# Mutating a nanobody against a Bacteroidota polymerase nucleotidyl transferase domain-containing protein

Target sequence: MIGKELANNIIEVLLPYMPSKIGIFGSYARNENKEGSDLDILISLKKPISLLKLVQLQQTLTDDLGIPVDLVTENSLKNPRLKQFIYHDLVTIYNEEE

Starting nanobody, numbered sequentially like the target: QVQLQESGGGLVQPGGSLRLSCAASGDTSNINLMGWYRQAPGHQRELVAVKSSRKYSFYTESVKGRFTISRDNARKMVYLQMNSLKPEDTAVYYCNATTLFESGDVYRSKYYWGQGTQVTVSS

Predicted structure:
Amino acid sequence: MIGKELANNIIEVLLPYMPSKIGIFGSYARNENKEGSDLDILISLKKPISLLKLVQLQQTLTDDLGIPVDLVTENSLKNPRLKQFIYHDLVTIYNEEE
Amino acid sequence: QVQLQESGGGLVQPGGSLRLSCAASGDTSNINLMGWYRQAPGHQRELVAVKSSRKYSFYTESVKGRFTISRDNARKMVYLQMNSLKPEDTAVYYCNATTLFESGDVYRSKYYWGQGTQVTVSS
Repeated sequence: MIGKELANNIIEVLLPYMPSKIGIFGSYARNENKEGSDLDILISLKKPISLLKLVQLQQTLTDDLGIPVDLVTENSLKNPRLKQFIYHDLVTIYNEEE
Repeated sequence: QVQLQESGGGLVQPGGSLRLSCAASGDTSNINLMGWYRQAPGHQRELVAVKSSRKYSFYTESVKGRFTISRDNARKMVYLQMNSLKPEDTAVYYCNATTLFESGDVYRSKYYWGQGTQVTVSS
């Protein structure tokens, strides 16, 4: 389980892009992370952003948090098995109100 | 509910400067981000700059080094100093306040918008 400080920092970086949901998956969600583990973040966006902006945002998160970040949009999940696997681990940290 | 009042827009020549101001009122206790988005005709509203109540400031790439956001948390004010203005900066600029609060085990938010102020950069 990630701490409130880390969750708050993730959310503050992403809020300007008006997400509907933010969640953590992978080793951080399972409490199996080690030094150097990627922080895997799933974001749901109401309006799509370009791939260039997504990569820039991923780098901003990595720089601000000091942890390698893998930022995945829900829209990019085309493989149903991968999607189901991610959602099984998913720990939601943010839902927009209404 | 949060109410937002913008001021400071106008017409300037390329290379000029403007300073936008925005005041938040109403139920301001959960405001986390304050800042500015802009919309040019035929385009979607885009982030310009926002500042959290804590340490984070975020700028869209095209304004870095030219625009500076500042915030007075006690007065619930946000300011955007816009220097070296270009015709591409022409847009309606909207003040934003975004709440962040805990509800159960998750964070939630709501976005509030001002009416917008026109910025026009033309020779």

All structures and outcomes here are a model's predictions, unverified by measurement.

## Y107→P

In the nanobody's CDR3, Y107 lies against target I11 and forms backbone-to-backbone hydrogen bonds with I93 and N95. Proline is predicted to weaken binding. It only grazes these residues, probably because it lacks both the backbone NH needed for pairing and the aromatic ring.

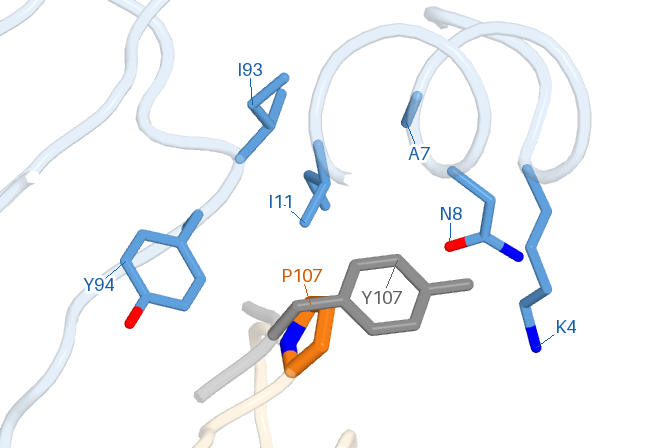
Y107→P, with the old side chain gray, the new orange, and target residues including I11 and I93 blue. The close-ups each come from a single predicted structure, whose polar contacts are dashed; the text goes by what most predictions agree on, which may be fewer bonds.

## Y56→E

Y56 in CDR2 rests against target E12, V13 and D64. Glutamate is predicted to destabilize the complex. It holds no lasting contact, plausibly because these acidic neighbours repel it.

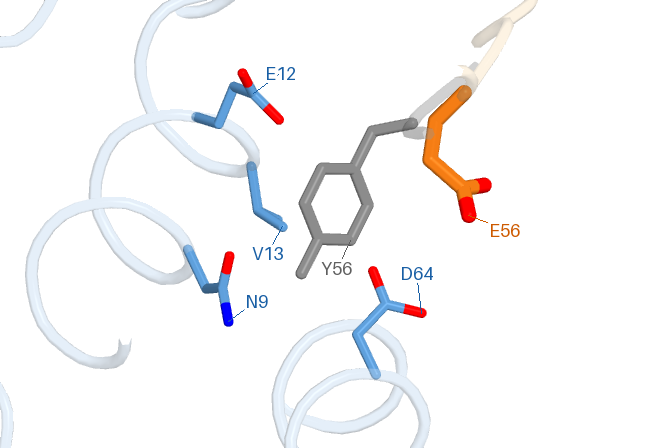
Y56→E beside target E12, V13 and D64.

## V106→A

CDR3's V106 contacts target strand residues T92 and I93. The alanine variant is less likely to bind, by the model. Both contacts persist, but a methyl group presumably buries less surface.

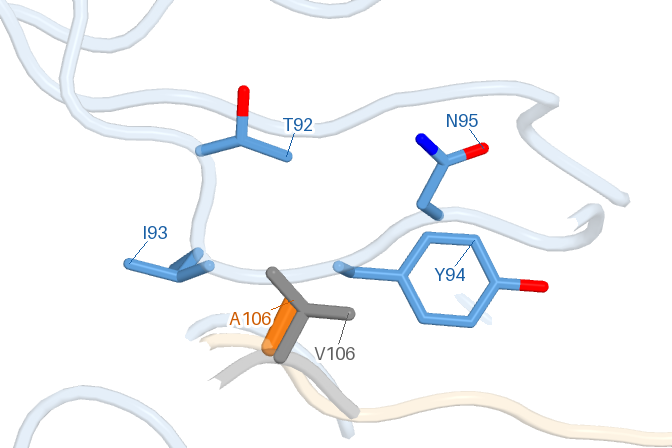
V106→A beside target T92 and I93.

## R108→S

R108 in CDR3 only brushes target residues Y94 through E97. Serine is predicted to strengthen binding, and this variant becomes the incumbent. S108 hydrogen-bonds to the target backbone at N95 and E97, while binder F58 gains contact with target T60. A short polar side chain may fit this stretch more closely.

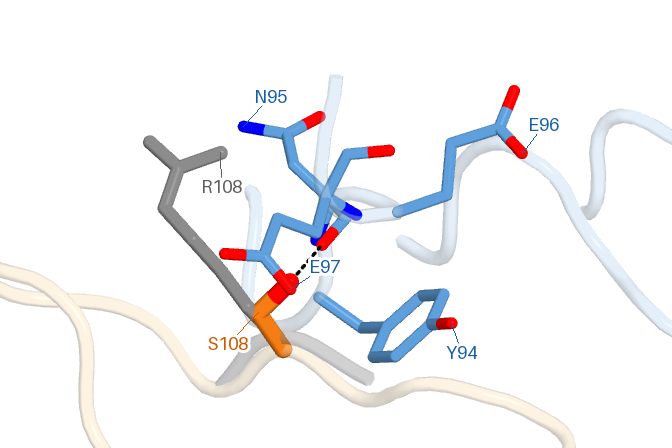
R108→S beside target N95 and E97.

## Y111→Q

CDR3's Y111 touches target L15 and M18 and hydrogen-bonds to the L15 backbone. Glutamine is predicted to be severely damaging. It keeps only the M18 contact, suggesting that engaging L15 matters.

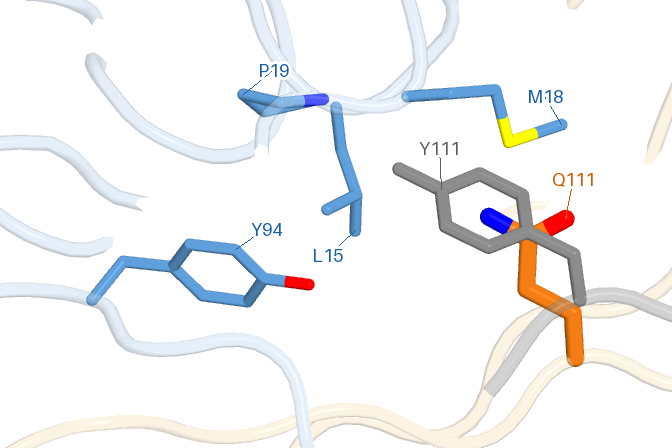
Y111→Q beside target L15 and M18.

## S109→N

S109 in CDR3 contacts target L15 and Y94, hydrogen-bonding to the latter. Asparagine is predicted to destabilize the complex greatly. Its own contacts match serine's and do not explain this. The cost may arise elsewhere, as binder N32 and S108 lose hydrogen bonds to target E12 and N95, respectively.

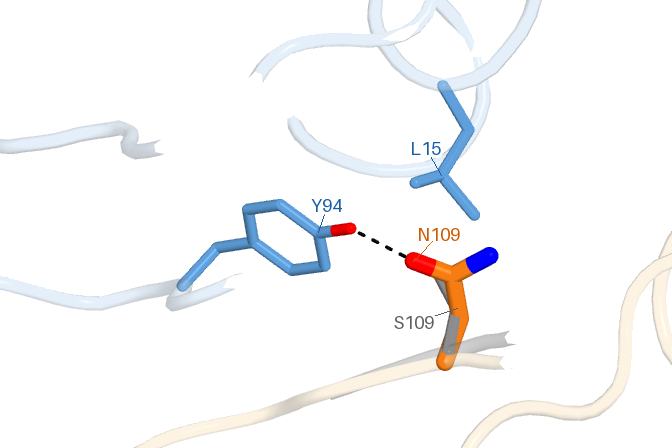
S109→N beside target L15 and Y94.

## F101→L

CDR3's F101 leans on target E97. With leucine, binding is predicted to weaken. L101 scarcely reaches E97, and binder S108 loses its hydrogen bonds to the target backbone. The ring may help hold this target segment in place.

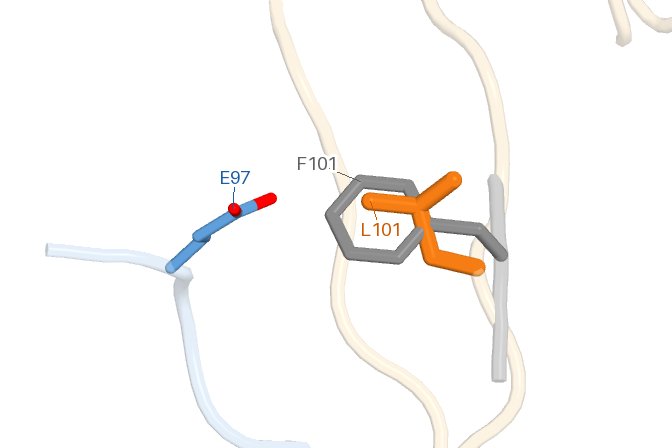
F101→L beside target E97.

## Y111→R

Arginine replaces the CDR3 tyrosine that contacts target L15 and M18. The mutation is predicted to be damaging. R111 keeps the M18 contact and the hydrogen bond to the L15 backbone, but no longer nestles against L15. That bond may explain why it fares better than glutamine, and the missing ring why it trails tyrosine.

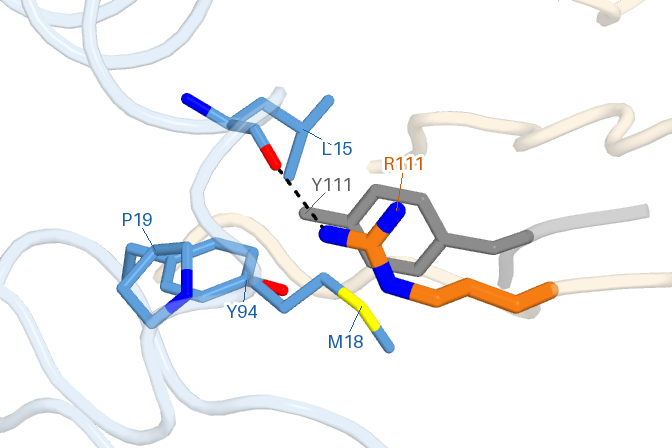
Y111→R beside target L15 and M18.

## K55→T

K55 in CDR2 has no persistent target contact. Threonine is predicted to be advantageous and joins S108 in the incumbent.

T55 only skims target D64, so the benefit is probably indirect. Binder R54 gains a salt bridge to D64 and closer contact with target N9, and binder N32 gains a hydrogen bond to target N8. These apparently outweigh the contacts that binder L33 and Y37 lose with target P16.

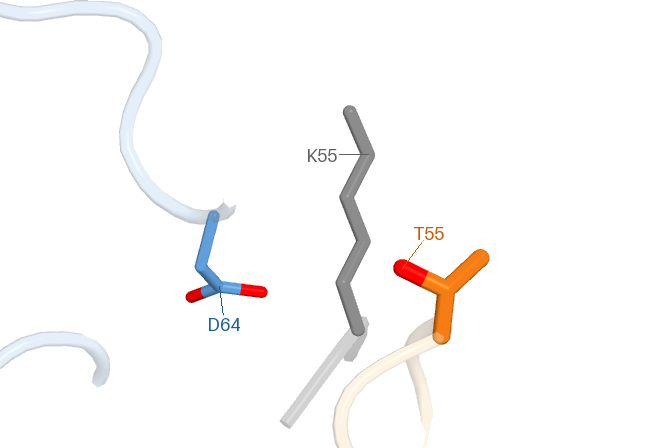
K55→T near target D64, with the old binder laid onto the new pose.

## Y107→W

Besides pairing with the target backbone, CDR3's Y107 now touches target A7, N8 and I11 and hydrogen-bonds to N8. Tryptophan is predicted to be tolerated, without displacing the incumbent. It contacts target K4, N8, I11 and I93 and preserves the pairing, so the N8 hydrogen bond seems replaceable.

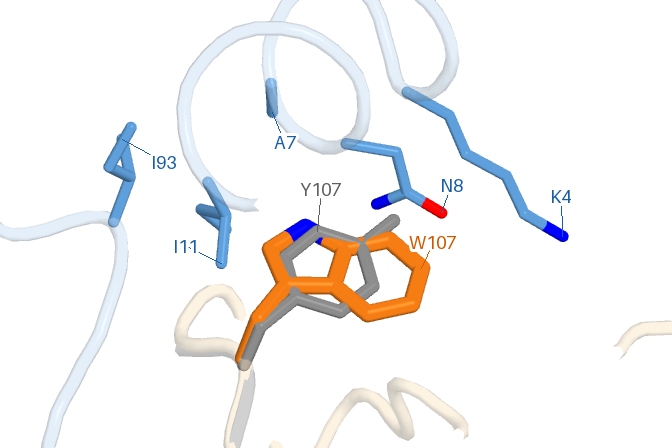
Y107→W beside target K4, N8, I11 and I93.

## L33→V

L33 in CDR1 sits against target helix residues E12 and L15. By the model, valine makes the nanobody less likely to bind. It retains only E12, probably being too short to reach the hydrophobic L15.

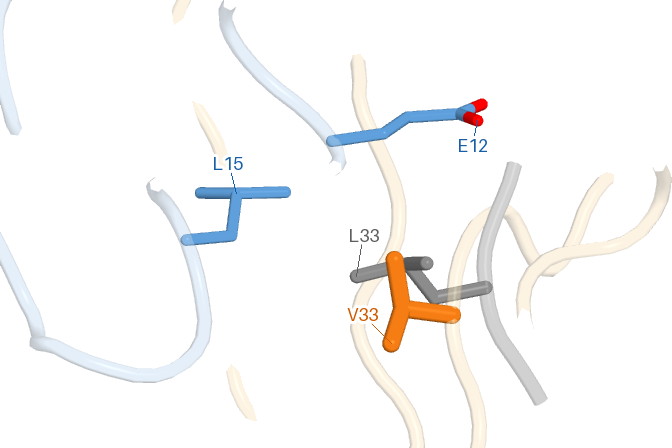
L33→V beside target E12 and L15.

## S109→R

CDR3's S109 touches target L15 and hydrogen-bonds to Y94. Arginine is predicted to leave binding about unchanged, so serine stays. R109 contacts both residues and forms salt bridges with target E96 and E98. Losing the hydrogen bond and approaching the target's positive K46 may cancel that gain.

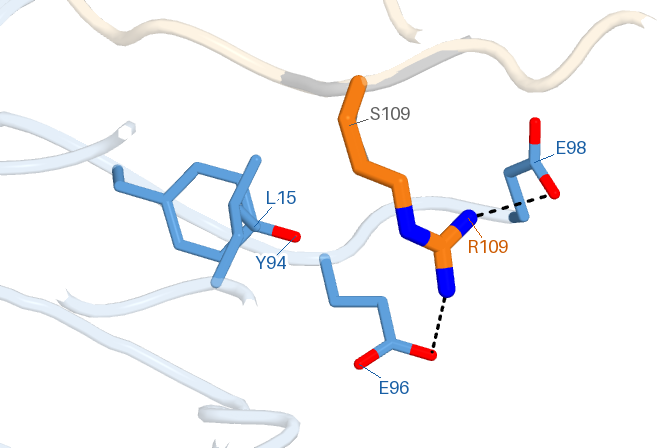
S109→R beside target L15, Y94, E96 and E98.

## E102→D

E102 in CDR3 forms a salt bridge with target K4. Aspartate is predicted to weaken binding sharply. The bridge survives, but binder N32 loses contacts with target N8 and E12, and binder R54 sits less snugly against target N9. Reaching K4 with a shorter side chain may pull the nanobody out of position.

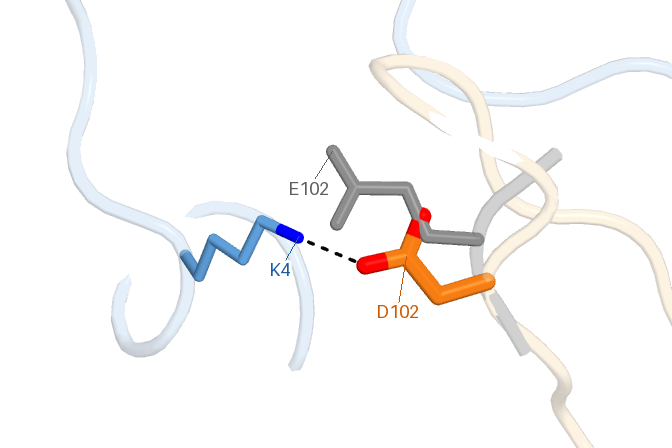
E102→D beside target K4.

## S108→R

CDR3's S108 now hydrogen-bonds to the target's N95 backbone and touches E97. Restoring arginine is predicted to be neutral, and the incumbent keeps serine. R108 again makes only glancing contacts. Serine's earlier advantage may depend on context, since T55 is now present, but the contacts do not settle this.

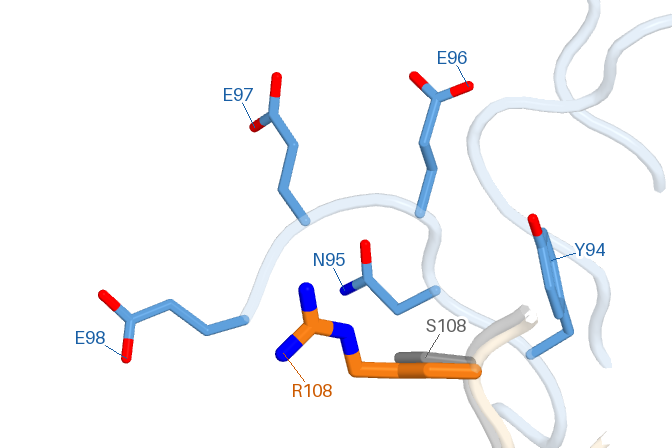
S108→R beside target residues Y94 through E98.

## S109→L

Leucine replaces the CDR3 serine that touches target L15 and hydrogen-bonds to Y94. This is predicted to destabilize the complex. L109 touches both residues without the hydrogen bond, and binder E102 loses its bridge to target K4. Unlike arginine, leucine offers no compensating salt bridges, which may explain the difference.

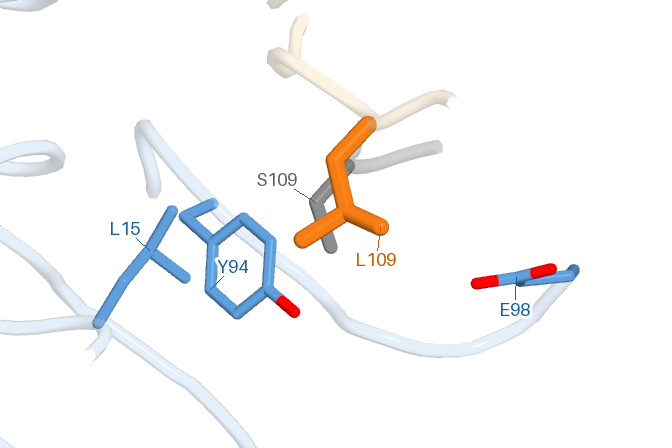
S109→L beside target L15 and Y94.

## Y56→F

CDR2's Y56 now contacts target V13 and T60 and hydrogen-bonds to the V13 backbone. Removing its hydroxyl is predicted to be tolerated, though the incumbent stands. F56 still rests on both residues, suggesting that the ring matters more than the bond.

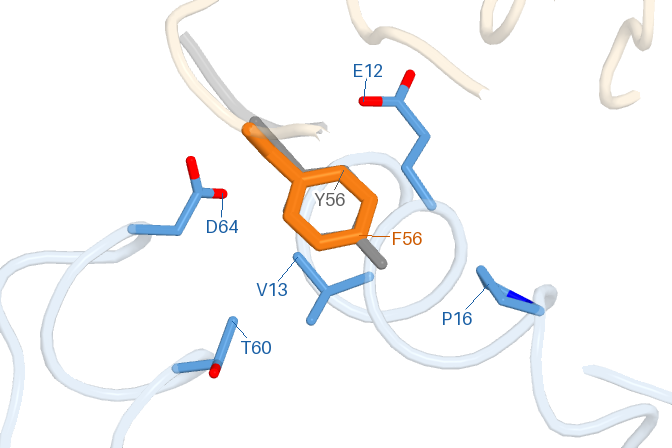
Y56→F beside target V13 and T60.

## F58→Y

F58 in CDR2 lies against target loop residues P16 and Y17. The tyrosine variant is about as likely to bind, by the model, and is not kept. Its contacts are the same, so the hydroxyl appears to add little.

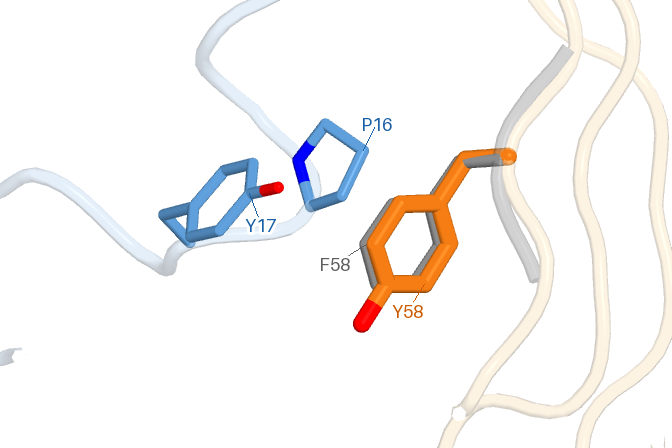
F58→Y beside target P16 and Y17.

## F101→Y

Tyrosine replaces the CDR3 phenylalanine resting on target E97. Predicted stability is essentially unchanged, and phenylalanine stays. Y101 keeps the contact and adds a hydrogen bond to E97, which may merely replace bonds to water.

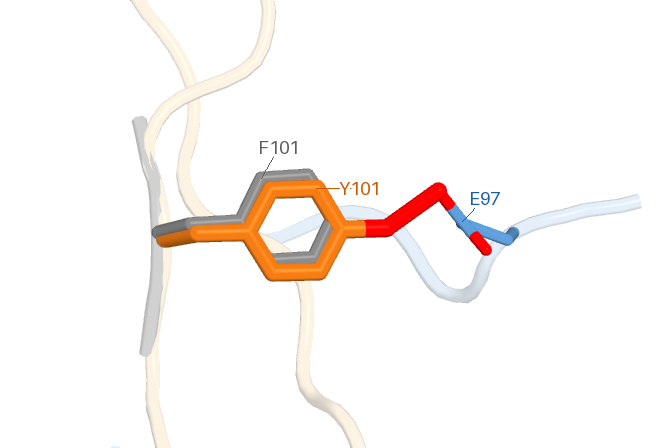
F101→Y beside target E97.

## K55→T/R108→S

The best design carries K55→T/R108→S. By the model, it is far more likely to bind than the starting nanobody, and its interface is predicted with confidence.

Final sequence: QVQLQESGGGLVQPGGSLRLSCAASGDTSNINLMGWYRQAPGHQRELVAVKSSRTYSFYTESVKGRFTISRDNARKMVYLQMNSLKPEDTAVYYCNATTLFESGDVYSSKYYWGQGTQVTVSS

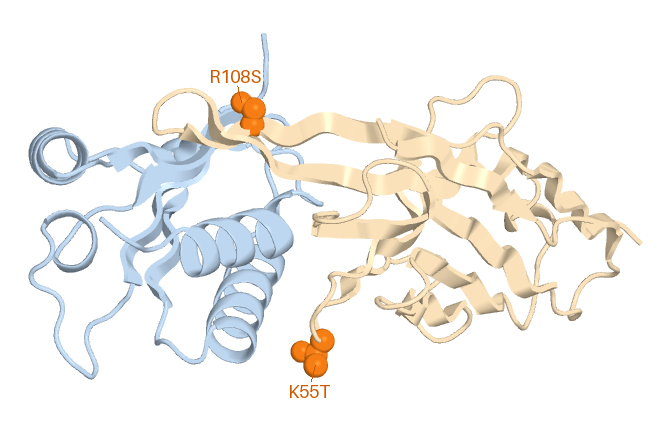
The final complex, with the target pale blue, the binder pale orange, and the K55→T/R108→S side chains as orange spheres.

## What this target wants from a binder

Along the target's first helix, the predictions favor polar partners with enough reach: binder E102 for target K4, N32 for target N8 and E12, and R54 for target N9, E12 and nearby D64. Binder L33 and L100 cover the hydrophobic target residues L15 and I11.

At target residues T92 through N95, the model favors backbone pairing through an aromatic residue at binder position 107, with valine at 106. Rings also suit binder positions 56, 58 and 101, with or without a hydroxyl. Tyrosine is preferred at 111 where tested, although it is not among the final design's main contacts. Threonine at 55 appears to help indirectly, while serine suits 108 and 109, with arginine comparable at either in the final background.

The predictions argue against proline at binder position 107, glutamate at 56, asparagine or leucine at 109, losing the rings at 101 or 111, and shortening the side chains at 33, 102 or 106.